# Recognition of a Pyridoxamine 5'-Phosphate Oxidase Domain by a Nanobody

An arginine on one helix of the target gave this site its character: it offered a positive charge for pairing and a long stem against which nonpolar groups could rest. The target was a pyridoxamine 5'-phosphate oxidase N-terminal domain-containing protein from Nitrososphaerota, and the binder was a 116-residue nanobody (VHH).

Target sequence: MVQIKEDIIRLIIKQEHVVLVGSVSADGIPNISPRYVLGILENEKLLFADAFENKTFHNINAWPKVTAAVFDRDTQGGYQLKGDAEGQSDPKLISQAETRLKEFGIYEKPKKVWTLVVKEIFSLEPSAKSRYPFSPYYR

Starting binder sequence: QLQLVESGGGLVQAGGSLRLSCTASGSASLMGWFRQGPGKEREFVAVIDLIFDYAYYVDSVKGRFTISRDNAKNTLYLQMNSLKSEDTAVYYCAAKKGVRSRTDYWGKGTRVTVSS

Co-folded model of the target and the binder:
């Protein structure tokens, strides 16, 4: 389990809780769609909900590997958080998720409330100053 | 619109404790504390998500500072223990009405001085 550091949390807040979520179908076809991060739990998990049976909904039910990316256009840097999708059934957490969804103007009850349990974090730094022997991103 | 009033600052000896308060004039989804030390830029200290009750802290204060709230009073607290001279700063309360709001609300600050 990897800790989500406060600079990443602050970047998610700066980006108005919007991240790009990547998922993969059972046939290996990638999908990317934006999602609202409903909450950042225990510095380890990003909370999401799906109101519809979309491609992300089906992909994580079939293969629970996901990624979330957040990018700061001002610094041209960002983060990719990789891990596992875990469905959530705790009534308190679901109620909290519904409260946050209403804050976003979404009143439909979600079909799935789930977390990205973060296993790996990658910095997306475009600068040559980056020390990224393991980074997938260079200028 | 949203007004934030800090209190609880003062002079304290190193190793001591203080509790800061921030009273909000209305509800918010995110509230937190920033600080600005002498000759330094304003820096993040702590934030709490008021729906999920999870707090996040800058590494230098973890284990020493605790953010909490009293919903009935619309009041945010920062309990500061084991204070160090580097904690000397003006502490500002901040809030967002929604986590997606582009507007940040700020208090006027309360001064904390840690003497050695």
């Amino acid at each position: 389990m990897v800790q989500i550091k406060e600079d990443i949390i602050r970047l998610i807040i700066k980006q108005e809780h919007v991240v790009l979520v990547g998922s993969v179908s059972a046939d290996g076809i990638p999908n990317i769609s934006p999602r609202y991060v409903l909450g950042i739990l225990e510095n380890e998990k990003l909370l999401f909900a799906d109101a519809f049976e979309n491609k992300t909904f089906h992909n994580i039910n079939a293969w629970p590997k996901v990624t979330a990316a957040v990018f700061d256009r001002d610094t041209q840097g960002g983060y990719q958080l990789k891990g596992d999708a875990e469905g959530q059934s705790d009534p308190k957490l679901i109620s909290q998720a519904e409260t946050r969804l209403k804050e976003f103007g979404i009143y439909e009850k979600p079909k799935k409330v789930w977390t990205l349990v973060v296993k790996e974090i990658f910095s997306l730094e475009p600068s040559a100053k980056s020390r990224y022997p393991f980074s997938p991103y260079y200028r | 619109q949203l007004q934030l009033v800090e209190s609880g600052g003062g002079l304290v000896q190193a190793g001591g404790s203080l509790r800061l308060s921030c009273t909000a004039s209305g509800s918010a989804s995110l509230m937190g504390w920033f600080r600005q030390g002498p000759g330094k830029e304003r820096e993040f200290v702590a934030v709490i998500d008021l729906i999920f009750d999870y707090a996040y802290y800058v590494d230098s204060v973890k284990g020493r500072f605790t953010i909490s709230r009293d919903n009935a009073k619309n009041t945010l607290y920062l309990q500061m223990n084991s204070l160090k001279s580097e904690d000397t700063a003006v502490y500002y309360c901040a809030a967002k009405k929604g986590v997606r709001s582009r507007t940040d609300y700020w208090g006027k600050g309360t001064r904390v001085t840690v003497s050695s």

All structures and binding outcomes here came from computation, and none was measured. Residues are numbered sequentially along each chain, not by an antibody convention.

The arginine was target Arg100, which in the starting model formed a salt bridge with binder Asp49. The binder also had an Arg100 of its own. A script chose the substitutions, and each variant was compared with the baseline, the best design up to that point.

## 1. Y54L and R100M

Binder Tyr54 rested against target Leu41 and Glu42. Binder Arg100 touched target Glu16, Tyr36 and Phe104, hydrogen-bonding to Tyr36 and the Glu16 backbone. With both replaced, predicted affinity fell.

Leu54 kept only Leu41, while Met100 kept Glu16 and Phe104 without hydrogen bonds. Elsewhere, binder Leu30 and Lys96 left target Ile13, and binder Arg102 lost its salt bridge to Glu16. The missing polar bonds probably mattered, but the substitutions could not be judged separately.

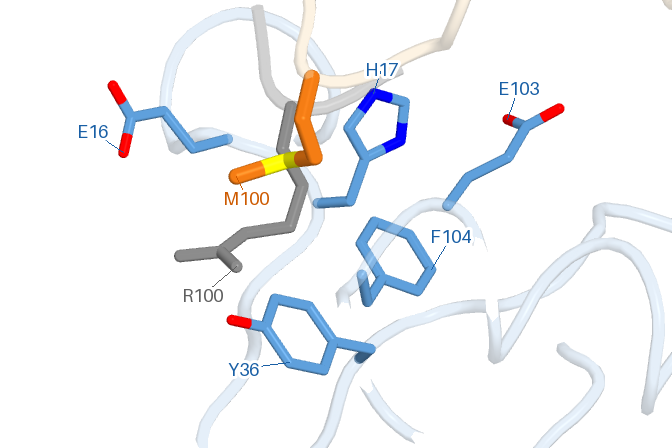
R100M, with the old side chain in gray, the new one in orange, and target Glu16, His17, Tyr36, Glu103 and Phe104 in blue. Only one of the repeated predictions is pictured each time, with dashes for its possible hydrogen bonds; the text counts only contacts that most of the models share.

## 2. F52G

Binder Phe52 sat between the target's strand residues Leu38, Gly39, Leu41 and Leu47 and its helical residues Leu93, Gln96 and Arg100. The glycine variant underperformed in silico by a wide margin.

No reliable binding geometry emerged. Deleting the ring presumably emptied a leucine-rich pocket that had anchored the nanobody.

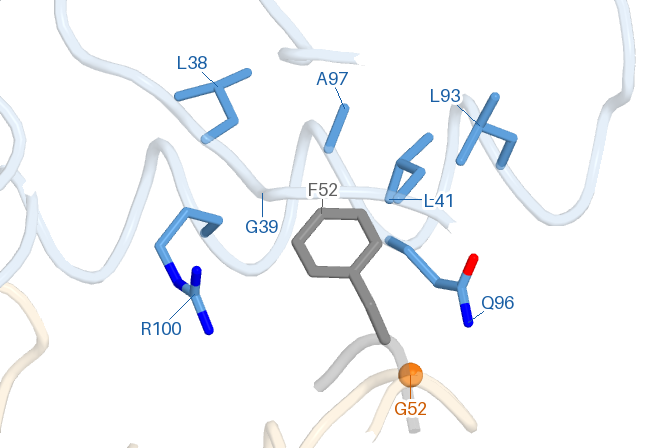
F52G overlaid on the baseline pose, among target residues including Leu38, Leu41, Leu93 and Arg100.

## 3. D49F and F52I

Binder Asp49 paired with target Arg100, and binder Phe52 filled the leucine-rich pocket. The calculation strongly disfavored this variant and could not place it with confidence.

Phenylalanine at 49 had no charge to offer the arginine, and isoleucine at 52, though hydrophobic, lacked the reach and flat face of a ring. Either change could have been responsible.

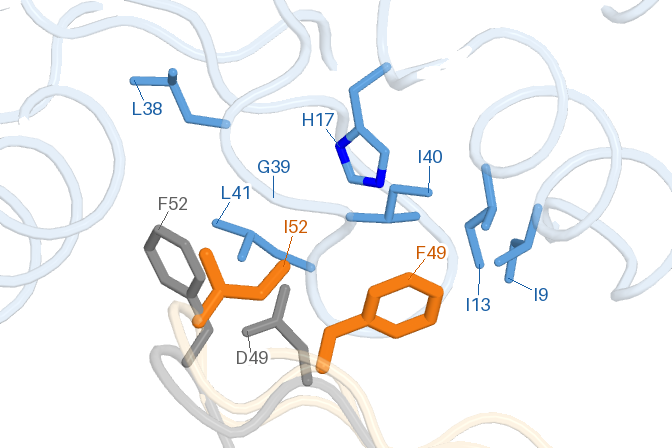
D49F and F52I overlaid on the baseline pose, near target residues including Ile13, His17, Leu38 and Leu41.

## 4. F52H and Y54F

Binder Phe52 and Tyr54 both touched target Leu41, the former from within the pocket and the latter alongside target Glu42. Predicted affinity was far lower for the variant.

Its pose was too uncertain to yield contacts. A polar imidazole among leucines seemed a likelier cause than the loss of a hydroxyl, although this pair alone could not settle the matter.

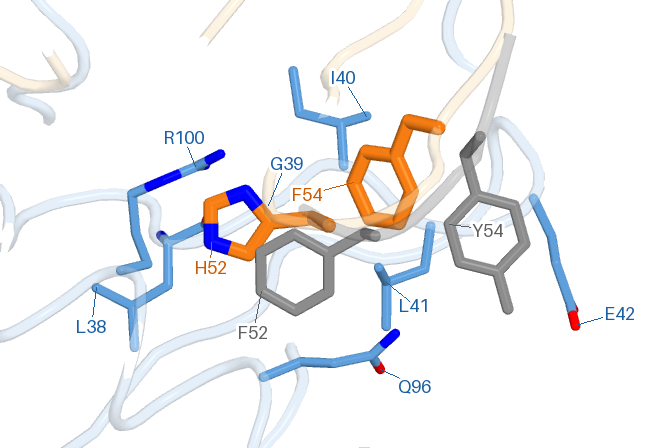
F52H and Y54F overlaid on the baseline pose, with target Leu38 through Glu42, Gln96 and Arg100.

## 5. F52K and R100H

Binder Phe52 lay against the pocket leucines and target Arg100, while the binder's own Arg100 bonded to target Glu16 and Tyr36. Predicted affinity fell steeply, and no dependable pose was found.

Lysine would have carried a positive charge into nonpolar surroundings beside an arginine, and the shorter histidine may have missed the old hydrogen bonds.

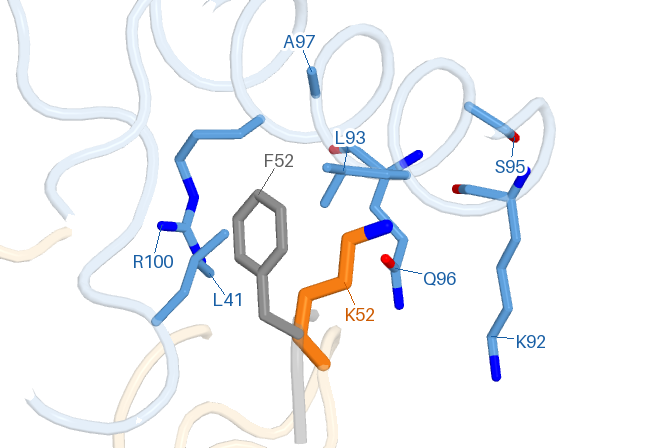
F52K overlaid on the baseline pose, among target residues including Leu41, Leu93, Gln96 and Arg100.

## 6. F52G and V99T

Binder Phe52 occupied the pocket, and binder Val99 touched target His17, Arg100 and Phe104. The variant was heavily disfavored by the calculation.

Its placement remained unresolved. F52G alone had already caused a large loss, so the result revealed little about threonine at 99.

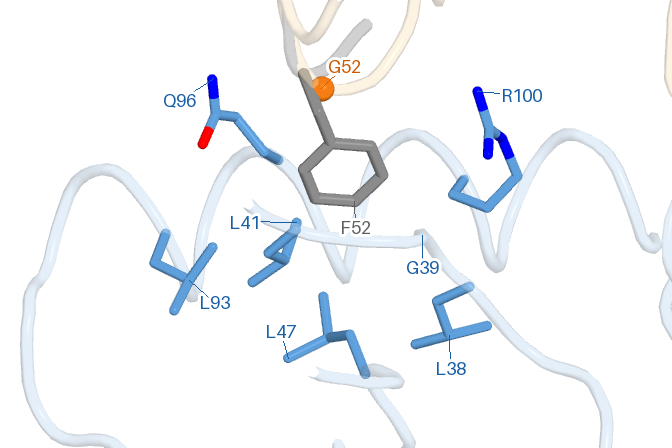
F52G overlaid on the baseline pose, with target residues including Leu38, Leu41, Leu47 and Leu93.

## 7. A55Y

Binder Ala55 only grazed target Asn43. Predicted affinity was essentially unchanged with tyrosine, and the substitution was not kept.

Tyr55 merely brushed target Glu6 and Ile9. Binder Tyr54 moved from target Leu41 and Glu42 to Gly39 and Ile40, while binder Tyr56 gained Glu6 but lost its hydrogen bond to the Ile40 backbone. These exchanges may have roughly cancelled.

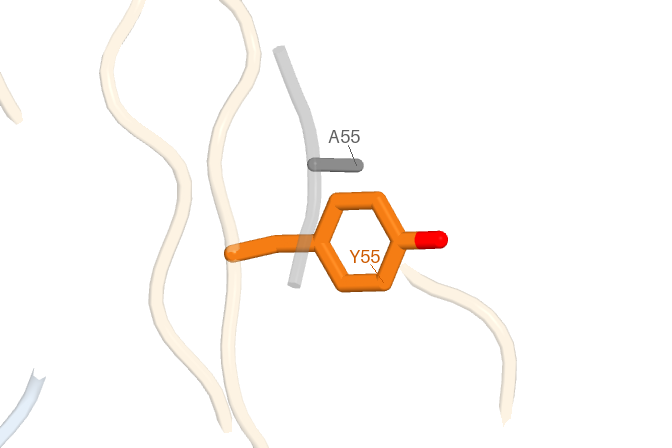
A55Y, with no target residue near enough to be drawn.

## 8. F52H

Binder Phe52, wedged between the target's strands and helix, was the only residue changed. Predicted affinity dropped sharply, leaving no trustworthy pose.

Histidine was thus sufficient for a loss like that of variant 4. A flat ring was apparently not enough, and the pocket seemed to require the size and nonpolar surface of a phenyl group.

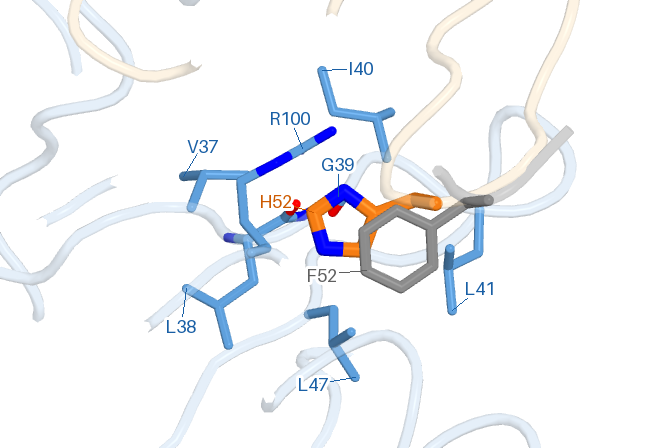
F52H overlaid on the baseline pose, with target Val37 through Leu41, Leu47 and Arg100.

## 9. I51A and R100N

Binder Ile51 lay along target Gln96, Thr99 and Arg100, with its backbone hydrogen-bonded to Gln96. Binder Arg100 engaged target Glu16, Tyr36 and Phe104. The variant underperformed the baseline in silico.

Ala51 touched only target Arg100, and Asn100 kept the hydrogen bond to Tyr36 but not the one to Glu16. The nanobody also shifted: its Asp49 reached target Ile13 and His17, while its Phe44 left target Glu6 and Arg10. The shorter side chains may have braced the original pose less well, though their shares were unknown.

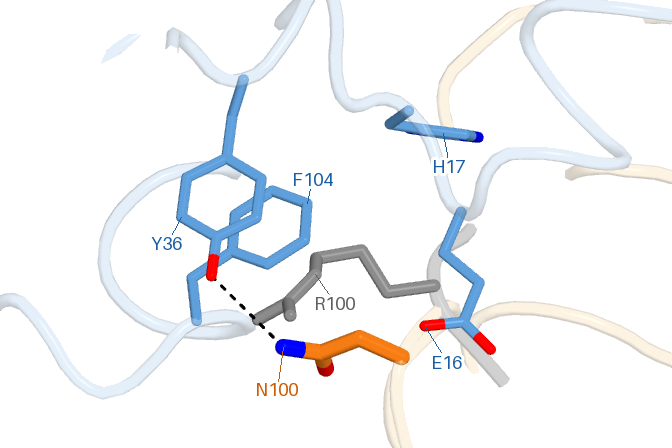
R100N with target Glu16, His17, Tyr36 and Phe104.

## 10. G98I and V99A

Binder Gly98 scarcely reached target Glu103, and binder Val99 rested against target His17, Arg100 and Phe104. Predicted affinity rose greatly, and both substitutions entered the baseline.

Ile98 covered Glu103 and Phe104. Ala99 preserved the valine's contacts and added hydrogen bonds from its backbone to His17 and Glu103. Binder Ser29 gained a hydrogen bond to target Arg100, while binder Arg100 gained contact with His17 and lost its bond to target Tyr36. Bulk had plausibly moved to a better place, burying surface at 98 while letting the backbone approach at 99.

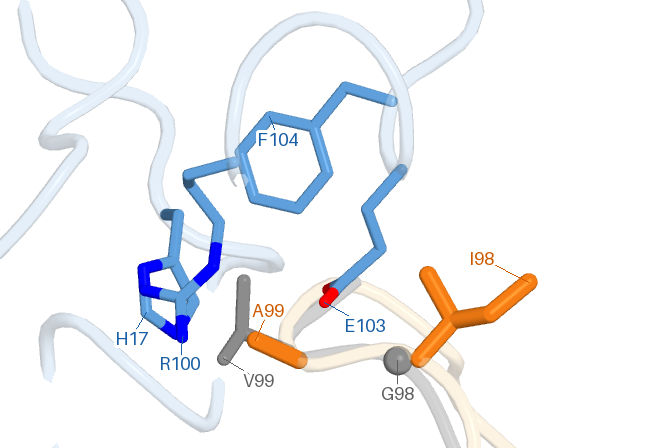
G98I and V99A with target His17, Arg100, Glu103 and Phe104.

## 11. Y54S

Binder Tyr54 leaned on target Leu41 and Glu42. Serine was favored by the calculation and joined Ile98 and Ala99 in the baseline.

Ser54 gave up the ring's contacts and hydrogen-bonded to the backbone of target Ile40. A hydroxyl on a short side chain seemed to suit the exposed main chain of this strand better than a bulky ring did.

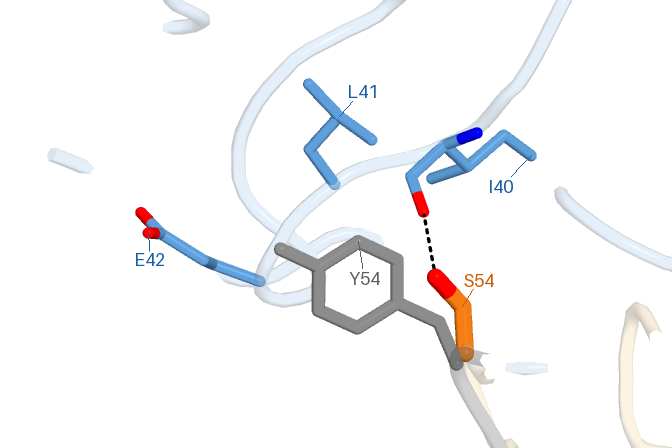
Y54S with target Ile40, Leu41 and Glu42.

## 12. Y56N and R102Y

Binder Tyr56 touched target Ile9, Ile40 and Asn43 and bonded to the Ile40 backbone. Binder Arg102 formed a salt bridge with target Glu16. Predicted affinity was lower after the substitutions.

Asn56 touched target Glu6 and Ile9 and hydrogen-bonded to Asn43 and the backbones of Ile4 and Glu6. Binder Ala55 also bonded to Asn43, and binder Asp59 paired with target Lys5. However, Tyr102 met Glu16 without a salt bridge, and binder Ile98 left target Phe104. The new polar bonds, which had to compete with water, perhaps could not repay the lost packing and charge pair.

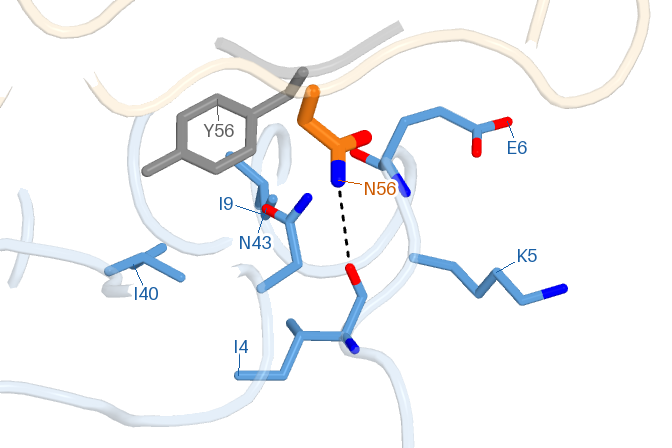
Y56N with target Ile4, Lys5, Glu6, Ile9, Ile40 and Asn43.

## 13. A99V

Binder Ala99 nestled against target His17, Arg100 and Phe104, its backbone bonded to His17 and Glu103. When valine was restored, predicted affinity fell.

Val99 kept the packing but lost the backbone hydrogen bonds, probably because its branched side chain hindered a close fit. This reversal isolated a benefit of alanine in the presence of Ile98, whose own contribution remained untested.

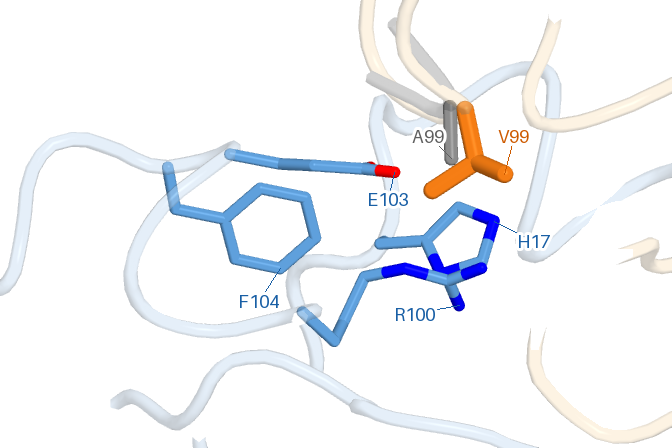
A99V with target His17, Arg100, Glu103 and Phe104.

## 14. R100W

In this baseline, binder Arg100 touched target Glu16, Tyr36 and Phe104 and hydrogen-bonded to the Phe104 backbone. Tryptophan was strongly disfavored by the calculation.

The indole spread across target His17, Tyr36, Val37, Leu38, Arg100 and Phe104 but made no hydrogen bond. Binder Ile98 left target Glu103, and binder Ala99 lost its Glu103 bond and Phe104 contact. The large ring appeared to win its contacts at the expense of its neighbors, besides removing a charge near Glu16.

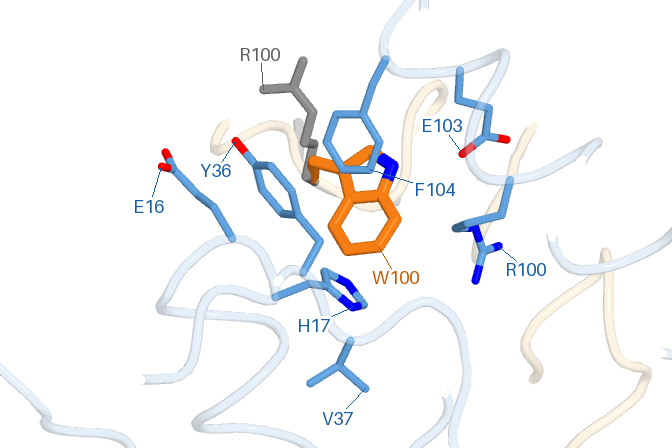
R100W among target residues including His17, Tyr36, Val37 and Phe104.

## 15. L30T

Binder Leu30 lay against target Ile13. The threonine variant roughly matched the baseline in silico and was not carried forward.

Thr30 made no persistent contact, and binder Lys96 also parted from Ile13. These contacts therefore seemed to contribute little.

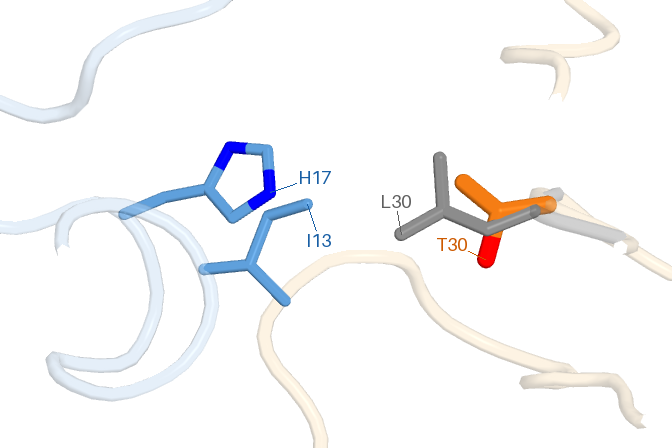
L30T with target Ile13 and His17.

## 16. R100M

Binder Arg100 stretched past target Glu16 and Tyr36 and bonded to the Phe104 backbone. With methionine as the sole substitution, predicted affinity was lower.

Met100 touched the same residues without the hydrogen bond, and binder Ile98 lost Phe104. Because methionine kept much of arginine's length and flexibility, the result suggested that the charged, hydrogen-bonding tip mattered.

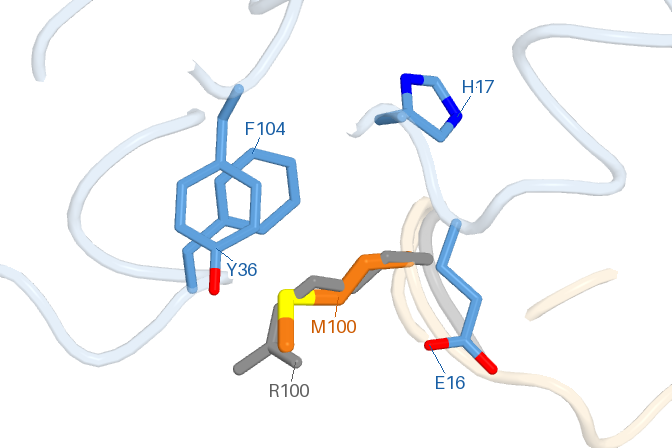
R100M with target Glu16, His17, Tyr36 and Phe104.

## 17. D49Y and A99H

Binder Asp49 paired with target Arg100, and binder Ala99 fitted among target His17, Arg100, Glu103 and Phe104. The variant underperformed severely in silico.

No credible pose was available to explain why. Tyrosine removed the acid needed for the salt bridge, and histidine probably crowded a position where even valine had been disfavored.

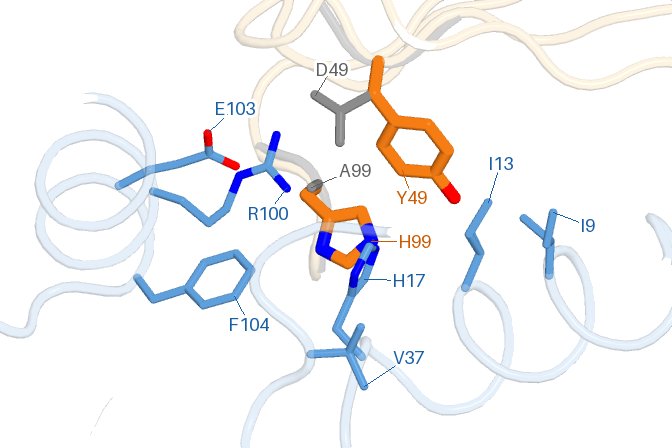
D49Y and A99H overlaid on the baseline pose, near target residues including Ile13, His17, Arg100 and Phe104.

## 18. L30K and A99V

Binder Leu30 touched target Ile13, and the backbone of binder Ala99 bonded to target His17 and Glu103. Predicted affinity fell far below the baseline.

Lys30 only skimmed Ile13, and Val99 kept the Glu103 bond but lost the one to His17. Binder Ile51, Tyr56 and Lys96 lost packing against target Thr99, Ile40 and Ile13, respectively. The fall exceeded that of A99V alone, suggesting that a charge at 30 added a cost that neutral threonine had not.

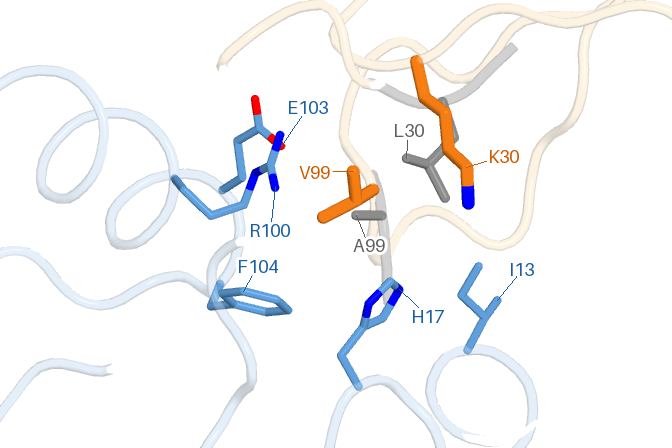
L30K and A99V with target Ile13, His17, Arg100, Glu103 and Phe104.

## What the target wanted from a binder

The best design was variant 11, which carried Y54S, G98I and V99A. Its predicted affinity was far higher than that of the starting nanobody, and its interface was modelled with confidence.

Final binder sequence: QLQLVESGGGLVQAGGSLRLSCTASGSASLMGWFRQGPGKEREFVAVIDLIFDSAYYVDSVKGRFTISRDNAKNTLYLQMNSLKSEDTAVYYCAAKKIARSRTDYWGKGTRVTVSS

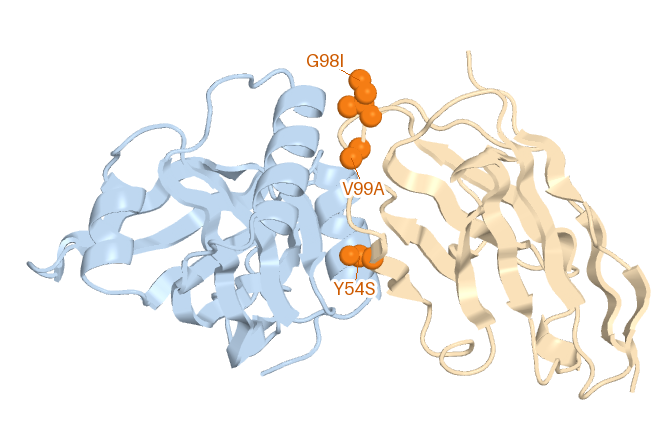
The whole final complex, with the target in pale blue, the binder in pale orange and the side chains changed by Y54S, G98I and V99A as orange spheres.

Above all, the predictions favored a nonpolar aromatic ring at binder position 52, in the target's leucine-rich pocket. Near target His17, Glu103 and Phe104, they favored a small alanine at 99 whose backbone could form hydrogen bonds, flanked by a hydrophobic isoleucine at 98 and a hydrogen-bonding arginine at 100. At 54 they preferred a short serine directed at the backbone of target Ile40.

The favored design also kept the salt bridges of binder Asp49 and Arg102 and the packing of binder Ile51 and Tyr56, although these residues were changed only in combinations. Position 55 tolerated tyrosine, and position 30 tolerated threonine.

The calculations argued against shrinking or polarizing residue 52, enlarging residue 99, trading the binder's Arg100 for nonpolar bulk and, less certainly, placing a positive charge at 30. Additional contacts were not favored when they came at the cost of well-placed existing ones.